The target was the probable L-asparaginase (ansA) of Deinococcus radiodurans.

Target sequence: MPASLPRLALIHTGGTIASRPSPDGRGLTPQTPPALPGLEGVQVSEHQPFNLPSPHVTPAHMQQLAHLIEQLAGGHDAVVVTHGTDTLEETAFFLHLCLPAGLPVVLTGSMRHAEEVSWDGPGNLLDAAQVALCPQTAGRGPLVVFGGDIFDARTVTKVHTSAVDAFGGYPGPIGRIDRTAAGPQVHYFARPEPRPTFRPVTLERRVEILYAYAGWQGEGYAGALERADGLVIAALGTGNLPPELLPLIAATDKPVVLATRTHAGPILPVYGYAGGGATLVEAGAIPASFLNAHKARLLLLVLLNLGASREDIRRVFTQGVF

Starting minibinder sequence: SKVTIELRVDSPEEARKILWEIIFLAYKYGAEVEFYIRNGKVTFTIEVNDPEEAERIAEEIKKLAEELGLKVEVEVREKE

Predicted complex (target, then binder):
Amino acid sequence: MPASLPRLALIHTGGTIASRPSPDGRGLTPQTPPALPGLEGVQVSEHQPFNLPSPHVTPAHMQQLAHLIEQLAGGHDAVVVTHGTDTLEETAFFLHLCLPAGLPVVLTGSMRHAEEVSWDGPGNLLDAAQVALCPQTAGRGPLVVFGGDIFDARTVTKVHTSAVDAFGGYPGPIGRIDRTAAGPQVHYFARPEPRPTFRPVTLERRVEILYAYAGWQGEGYAGALERADGLVIAALGTGNLPPELLPLIAATDKPVVLATRTHAGPILPVYGYAGGGATLVEAGAIPASFLNAHKARLLLLVLLNLGASREDIRRVFTQGVF
Amino acid sequence: SKVTIELRVDSPEEARKILWEIIFLAYKYGAEVEFYIRNGKVTFTIEVNDPEEAERIAEEIKKLAEELGLKVEVEVREKE
């Protein structure tokens, strides 16, 4: 029985991979989406819901992208998304939360533009497509592919501003794609995990992030709390704050989520001094588990828009239900 | 082969009363879960690989619905 060709949806959203130096010398500007290098035996459809540098991407754009992917799911075997690298990890995590795991979705971008020597766009794009079409990718939810590494959307982060291998995260990639004489080989180091799909109708709730530092006494906390439906604090180490924050956190029933400004590792609420993580959790703060501050913000935003109680939010974060 | 549990709830208002408990129950069993609104009703779909687990999940859902005073329809189907 003749098999139909695999059907790949290629969705362009912008970034350096879709940018060129402007003719007037003012730097990189958005241009034509990159071409997919030759991929034999695959039907490719192309889509461009927006063309933005990643600093201009918002959760509303991420939701628009999720809706487009769901519309395309019935007609495609896999999706590849090109995206600017500064917020790629946030879009990946939003899609992880809001799309079912069945349809492969792979996000990628580039650190170099098309006029640079050894630019990384074509390789990343071809790798993303081949990973997305690989049978072992099914059921893993959205992934990030960059420099031959395959990353989980929950943990991937940009760890360097300019290096071609700019993406990492703790504990690291969950797989690789390598090219051999027999073709591409995709290897995964972990099995897929079941998870809920969250489907907020709107994203009108507001979540703000505060950043802790040596000598911080809570400057900006009251204003942020007033404007927001919930807060994330990028706290010190395992989730510790200056003592001034303890009574402030105790005084609100709005969710306050503790992430860490540390590059890796979970919140471990073990310190009992005033403002130590144990005292903050006792006062009602919610540990972010292993999520960094901007991913914790997206999860909190989604949960608030679903009408989750503070206790439901705490259970999702602490039990890792994402 | 996968087994699907469908839970149908009469309105979004009633669904909100059980939503998070269904999500946490599915997580306890390592099951995929999603929900949709259709014709004013809400359907939760939970997928597992084990028919015995599906039966246990369905029974726990019925108990939760009774505790919350909700009238629900629960159906277990095998995919082919």
């Amino acid at each position: 029985m003749p098999a139909s060709l695999p059907r790949l949806a290629l969705i362009h959203t912008g970034g350096t991979i879709a940018s060129r130096p402007s003719p007037d010398g003012r730097g990189l500007t958005p241009q034509t989406p990159p071409a997919l290098p030759g991929l034999e035996g695959v039907q490719v459809s192309e889509h461009q819901p927006f063309n933005l540098p990643s600093p201009h991407v918002t959760p509303a754009h991420m939701q628009q992208l999720a809706h487009l992917i769901e519309q395309l799911a019935g007609g495609h075997d896999a999706v590849v998304v090109t995206h600017g690298t500064d917020t790629l990890e946030e879009t990946a995590f939003f899609l992880h939360l809001c799309l079912p795991a069945g349809l492969p979705v792979v996000l990628t971008g580039s650190m170099r533009h098309a006029e640079e020597v050894s630019w990384d766009g074509p390789g990343n794009l071809l790798d993303a497509a081949q990973v997305a079409l690989c049978p072992q990718t099914a059921g893993r939810g959205p992934l990030v592919v960059f420099g031959g590494d395959i990353f989980d959307a929950r943990t991937v982060t940009k760890v360097h501003t300019s290096a071609v291998d700019a993406f990492g995260g703790y504990p690291g990639p969950i797989g690789r794609i390598d090219r051999t004489a027999a073709g591409p080989q995709v290897h995964y180091f972990a099995r897929p995990e079941p998870r809920p799909t969250f489907r907020p109708v709107t994203l009108e709730r507001r979540v703000e992030i505060l950043y802790a530092y040596a000598g911080w006494q809570g400057e900006g906390y009251a204003g942020a709390l007033e404007r927001a439906d919930g807060l994330v604090i990028a706290a010190l180490g395992t989730g510790n704050l200056p003592p001034e924050l303890l009574p402030l956190i105790a005084a609100t029933d709005k969710p306050v989520v503790l992430a860490t400004r540390t590059h890796a590792g979970p919140i471990l609420p073990v310190y009992g001094y005033a403002g130590g993580g144990a005292t903050l959790v006792e006062a009602g703060a919610i540990p972010a588990s292993f999520l960094n501050a901007h991913k914790a913000r997206l999860l909190l935003l989604v949960l608030l828009n679903l009408g989750a109680s503070r206790e439901d939010i705490r259970r999702v974060f602490t039990q890792g239900v994402f | 082969s996968k087994v699907t549990i469908e839970l149908r709830v009469d309105s979004p208002e009633e669904a909100r009363k059980i939503l998070w408990e269904i999500i946490f129950l599915a997580y306890k069993y390592g099951a995929e879960v999603e929900f949709y609104i259709r014709n004013g009703k809400v359907t939760f779909t939970i997928e597992v690989n084990d028919p015995e687990e599906a039966e246990r999940i369905a029974e726990e859902i019925k108990k939760l619905a009774e505790e919350l005073g909700l009238k629900v329809e629960v159906e277990v189907r095998e995919k082919e």

All structures and binding outcomes described here were predicted by computation, and none was measured in an assay.

## Variant 1: strands 1 and 3

The binder bearing E6T, T45W and E47R was predicted to perform like the starting design, which remained the current lead. None of these strand positions made steady contact with the target before or after substitution. Even a charge reversal and a large new aromatic ring apparently mattered little without a partner across the interface.

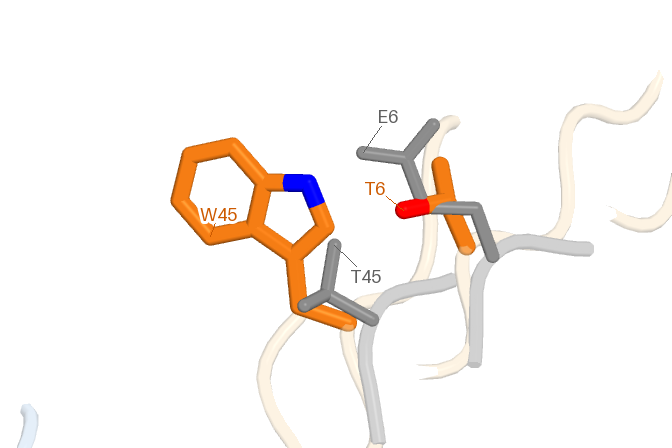
Binder substitutions E6T and T45W, with old side chains in gray and new ones in orange; target residues, blue in the close-ups, are too distant to appear here. Dashes in these pictures mark polar contacts in a single prediction; a bond that most other predictions lack is treated as absent in the text.

## Variant 2: helix 1

The I23L, F24Y, Y27M variant was computed to be a far worse binder than the current lead and was discarded. In the lead, binder I23 rested on target P196, and binder F24 lay against target R315, V316 and V321. Binder Y27 also met target V321 and hydrogen-bonded to the target backbone at Q319.

The variant could not be placed reliably on the target. A hydroxyl at position 24 may have been costly to bury beside valines, and methionine could supply neither the ring nor the hydroxyl of Y27, but the loss could not be assigned to any one substitution.

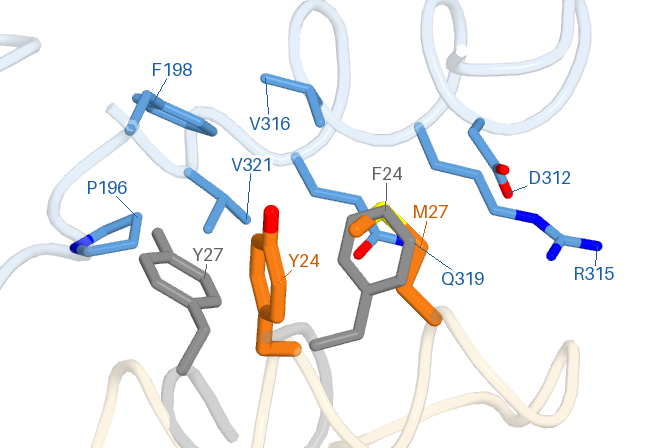
Binder substitutions F24Y and Y27M, with target residues including P196, R315, V316, Q319 and V321.

## Variant 3: three hydrophobic exchanges

With A15L, F35L and V42I in place, predicted binding was far weaker than for the current lead, which was retained. Binder A15 in helix 1 and V42 in strand 3 had no steady target contact, while F35 in strand 2 only grazed target T197, R199 and L306. No dependable bound arrangement emerged for the variant. Such sparse contacts did not explain so large a loss; the new side chains may instead have disturbed the binder's own packing.

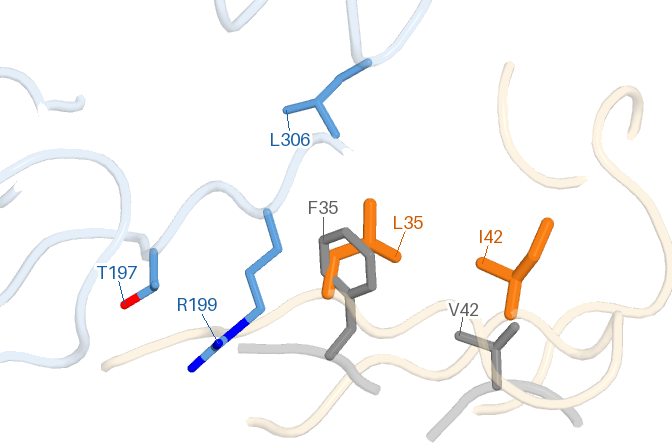
Binder substitutions F35L and V42I, with target T197, R199 and L306.

## Variant 4: positions 7, 42 and 47

Judged against the current lead, the modelled hold of the L7F, V42I, E47R variant was neither firmer nor looser, so the lead stood. The substituted residues stayed out of steady contact with the target, but the interface shifted elsewhere. Binder R16 gained packing against target G307 and a salt bridge to target D312. Meanwhile, binder W20 lost target L306, binder E32 lost target P194, and the salt bridge from binder E21 to target R315 disappeared. These changes may have roughly cancelled.

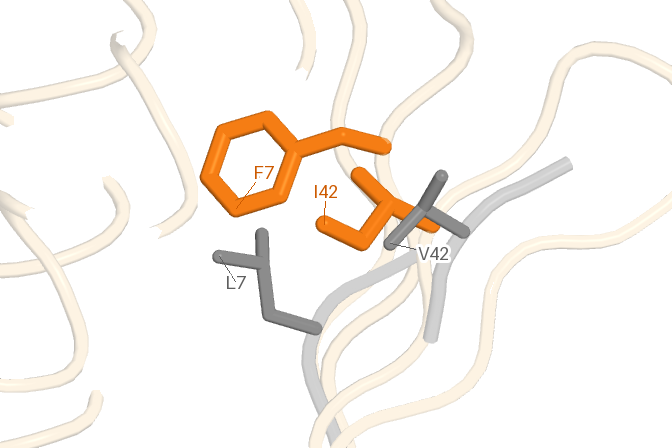
Binder substitutions L7F and V42I, with the old binder overlaid on the new pose and no target residue within range.

## Variant 5: three aromatic residues

The binder bearing L7F, Y27W and E47Y outperformed the current lead in the prediction and replaced it. Of these positions, only 27, in helix 1, engaged the target. Tryptophan gave up the tyrosine's hydrogen bond to the backbone of target Q319, kept the contact with V321, and extended onto P196 and G320.

A broad indole ring suits the surfaces offered by proline, glycine and valine, and the wider packing plausibly outweighed the lost bond. Y27W was thus the likeliest contributor, although it was not tested alone.

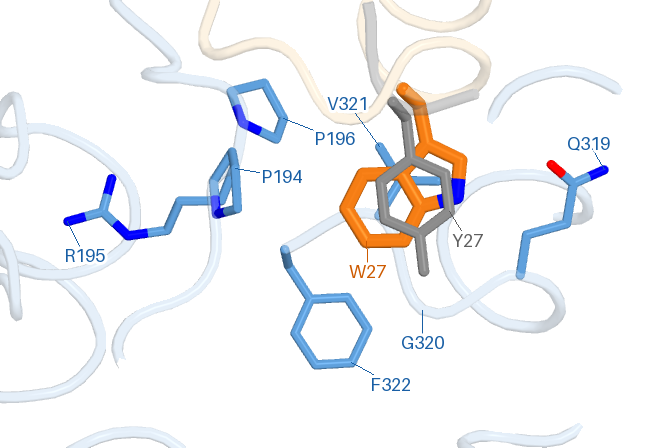
Binder substitution Y27W, with target residues including P196, Q319, G320 and V321.

## Variant 6: a loop and two strands

The G30N, E34Q, T43V, Y47R variant was predicted to be about as good a binder as the current lead and was not adopted. Binder G30, in a loop, had only brushed target P194, whereas asparagine packed against it. In strand 2, E34Q turned a salt bridge with target R199 into a hydrogen bond, as befits a neutral amide. Binder positions 43 and 47 made no steady target contact. The added packing may have offset the lost charge pairing.

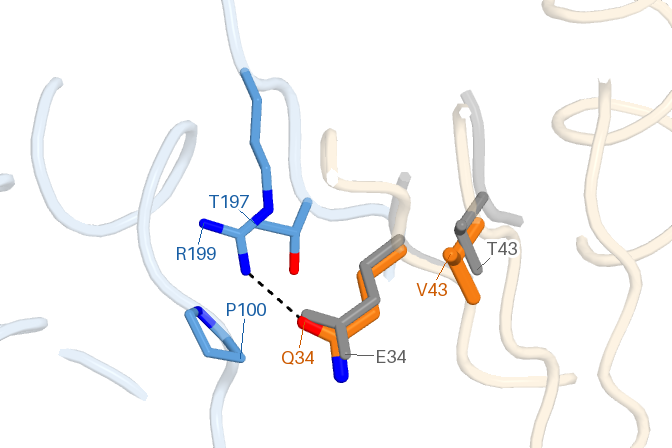
Binder substitutions E34Q and T43V, with target P100, T197 and R199.

## Variant 7: positions 6, 42 and 45

With E6T, V42I and T45W in place, computed binding was about the same as for the current lead, which stayed unchanged. Neither the old nor the new side chains steadily touched the target. Elsewhere, binder E34 came to rest on target P100 and binder F35 on target F198, while binder W20 parted from target L306. The rearrangement brought no evident net benefit.

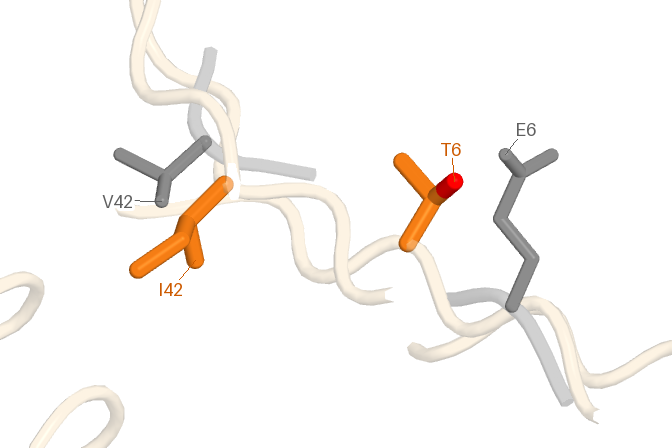
Binder substitutions E6T and V42I, with the old binder superimposed on the new pose and no target residue near enough to show.

## Variant 8: positions 6 and 42

Compared with the current lead, the E6T, V42I variant had a looser predicted hold on the target and was set aside. Both positions again lacked steady target contact, but binder E21 now lay close to target D312. Repulsion between these carboxylates may have contributed. The contacts did not reveal why the same pair of substitutions had been tolerated alongside T45W.

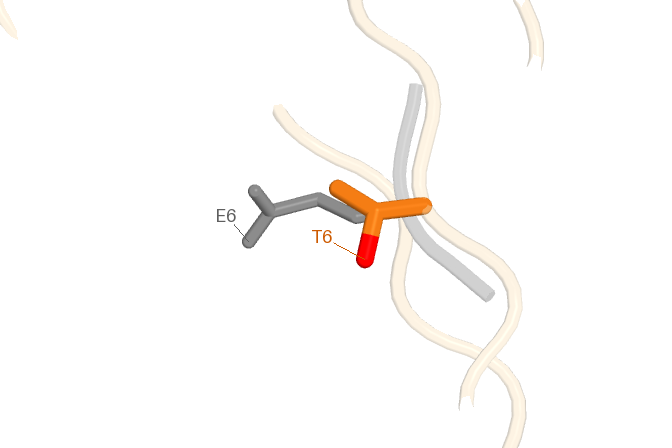
Binder substitution E6T, with no target residue close enough to be drawn.

## Variant 9: from helix 1 to strand 3

The binder bearing K28R, G30N, E34Q and T43V was predicted to outperform the current lead slightly, and all four substitutions were carried forward. Binder N30 again settled against target P194. Binder Q34 packed against target P100 in place of the glutamate's salt bridge to R199, and binder F35 gained contact with target F198. Position 43 remained outside the interface.

Binder R28, unlike the lysine before it, approached target R315, a pairing of like charges that would ordinarily be unfavorable. The extra packing may have outweighed this, but no single substitution could be credited.

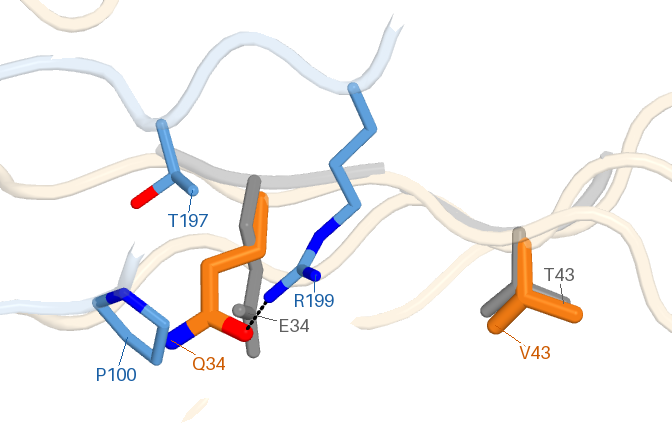
Binder substitutions E34Q and T43V, shown with target residues P100, T197 and R199.

## Variant 10: helix 1 and strand 2

The F24Q, E32W variant was modelled as a far worse binder than the current lead and was dropped. Binder F24 had nestled among target D312, R315, V316 and V321, while binder E32 had only skimmed target P100, A101, P194, R195 and T197. The variant had no reliable placement on the target.

Replacing a well-packed phenyl ring with a polar amide probably removed important nonpolar contact. A bulky tryptophan at position 32 might also have crowded the neighboring target loops, and the two effects could not be separated.

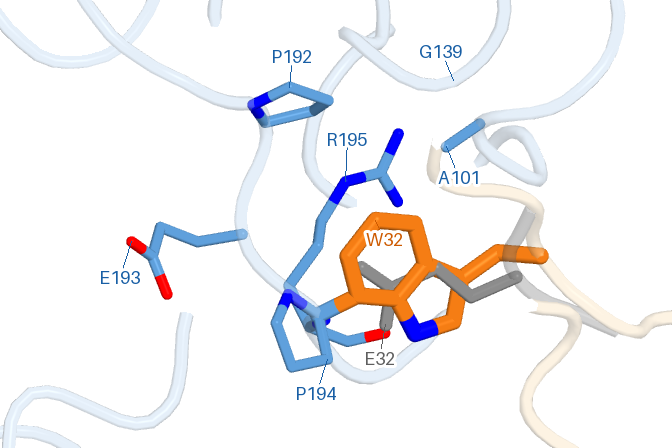
Binder substitution E32W, with the old binder overlaid on the new pose and target residues including A101, P194 and R195.

## Variant 11: position 45

With T45W alone in place, expected binding was about the same as for the current lead, and the substitution was not kept. Neither threonine nor tryptophan at this strand 3 site made steady target contact. Binder F35 lost its packing against target F198 without evident cost, suggesting that this contact was not decisive by itself.

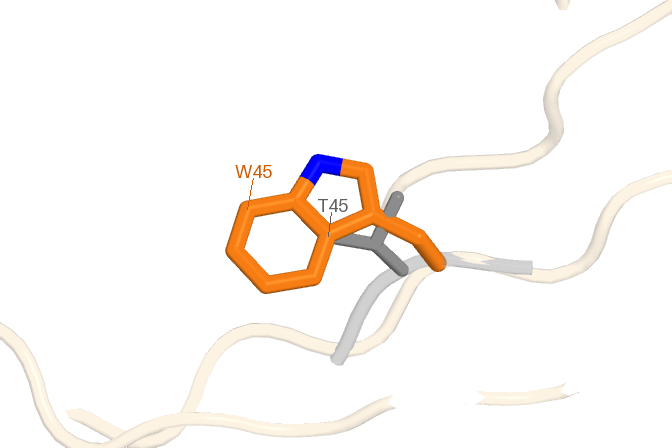
Binder substitution T45W, with no target residue within drawing range.

## Variant 12: positions 6, 8 and 47

Judged against the current lead, the predicted hold of the E6T, R8K, Y47R variant was slightly firmer, and it became the lead. These strand positions had no steady target contact before or after, and binder Q34 lost its packing against target P100. The contacts therefore did not explain the small gain.

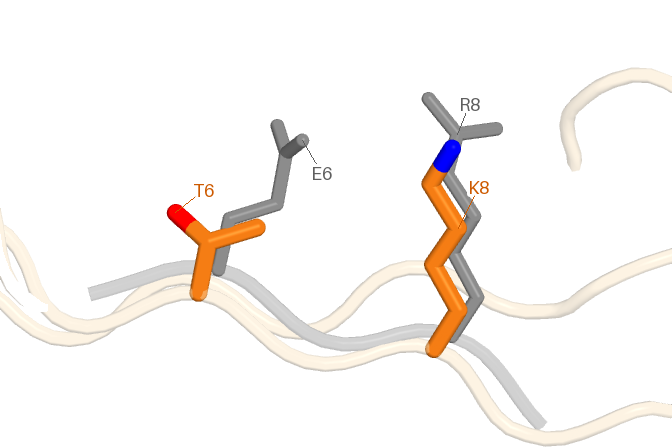
Binder substitutions E6T and R8K, with no target residue near enough to appear.

## Variant 13: position 20

The binder bearing W20Y underperformed the current lead by a wide predicted margin, so tryptophan was retained. From helix 1, binder W20 had spanned target F198, L303, L306, A308, D312 and V316. Tyrosine preserved much of this packing but no longer reached F198 or L306, and a new contact between binder Y36 and target R199 did not compensate.

This single substitution isolated the importance of position 20. The smaller phenol ring apparently could not cover the hydrophobic patch as the indole had.

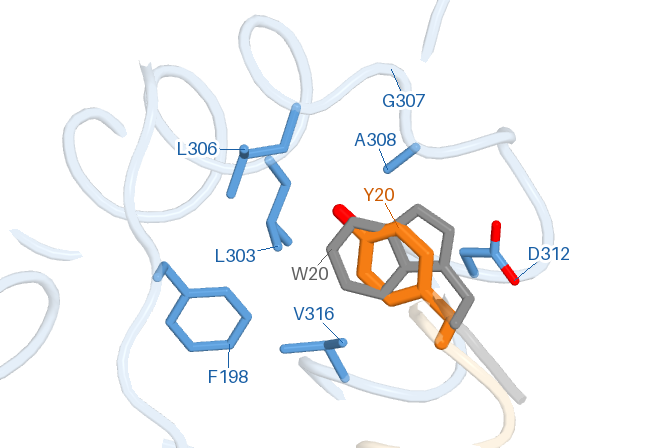
Binder substitution W20Y, with target residues including F198, L303, L306, A308, D312 and V316.

## Variant 14: position 32

The E32Q variant was computed to be a worse binder than the current lead and was not taken forward. Binder E32 had lightly touched target P194 and R195, whereas glutamine packed against P194. Binder L19 also gained contact with target L306, while binder Q34 exchanged its hydrogen bond to target R199 for packing against P100 and T197.

Added packing was evidently not enough. Losing that hydrogen bond, or a negative charge near target R195, may have been the greater cost.

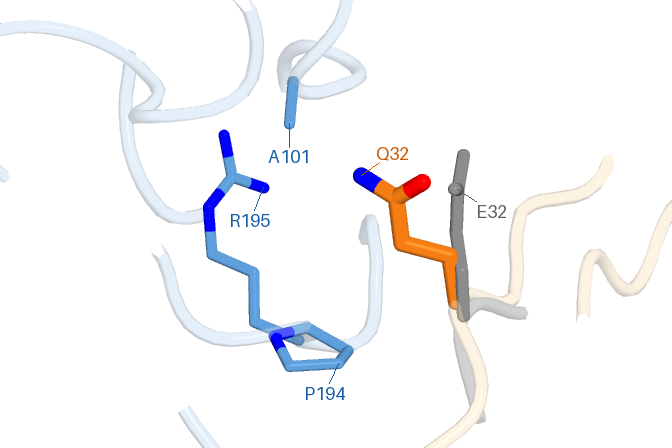
Binder substitution E32Q, with target A101, P194 and R195.

## The final design and the target's preferences

Variant 12 was the best design overall, differing from the start by E6T, L7F, R8K, Y27W, K28R, G30N, E34Q, T43V and E47R. It was predicted to bind far better than the starting design, and its interface was modelled with moderate confidence.

Final sequence: SKVTITFKVDSPEEARKILWEIIFLAWRYNAEVQFYIRNGKVVFTIRVNDPEEAERIAEEIKKLAEELGLKVEVEVREKE

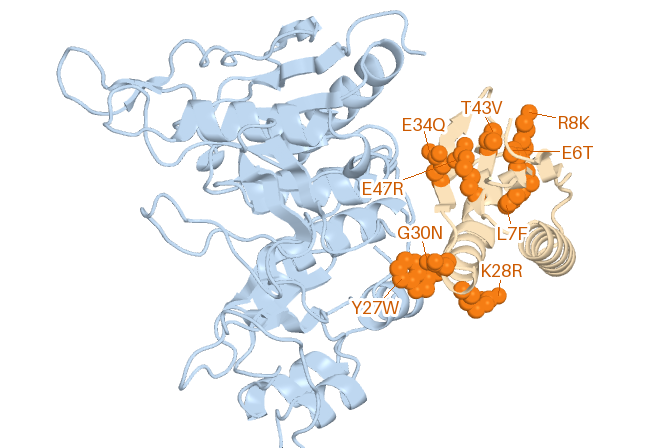
The whole final complex, with the target in pale blue, the binder in pale orange and side chains that differ from the start as orange spheres.

The predictions favored a large, mostly aromatic face on binder helix 1. Tryptophan at position 20, reaching target F198, L303 and L306, had the most direct support. Beside it, binder I23 covered target P196 and F198, binder F24 met target V316 and V321, and binder W27 lay over target P196, G320 and V321, although these positions were varied only in combinations. Binder E21 added a salt bridge to target R315.

The binder's loop and strand 2 carried the rest of the interface. The favored design set binder N30 against target P194 and paired the backbone of binder V33 with that of target T197. Binder Q34 and F35 made hydrogen bonds to target R199, the latter through a backbone group, and F35 also packed against target F198 and L306. Glutamate was preferred to glutamine at binder position 32.

The predictions disfavored tyrosine at binder position 20, the combinations that made position 24 more polar, and the joint exchange of A15, F35 and V42. Extra bulk at position 45, away from the target, offered no predicted gain on its own.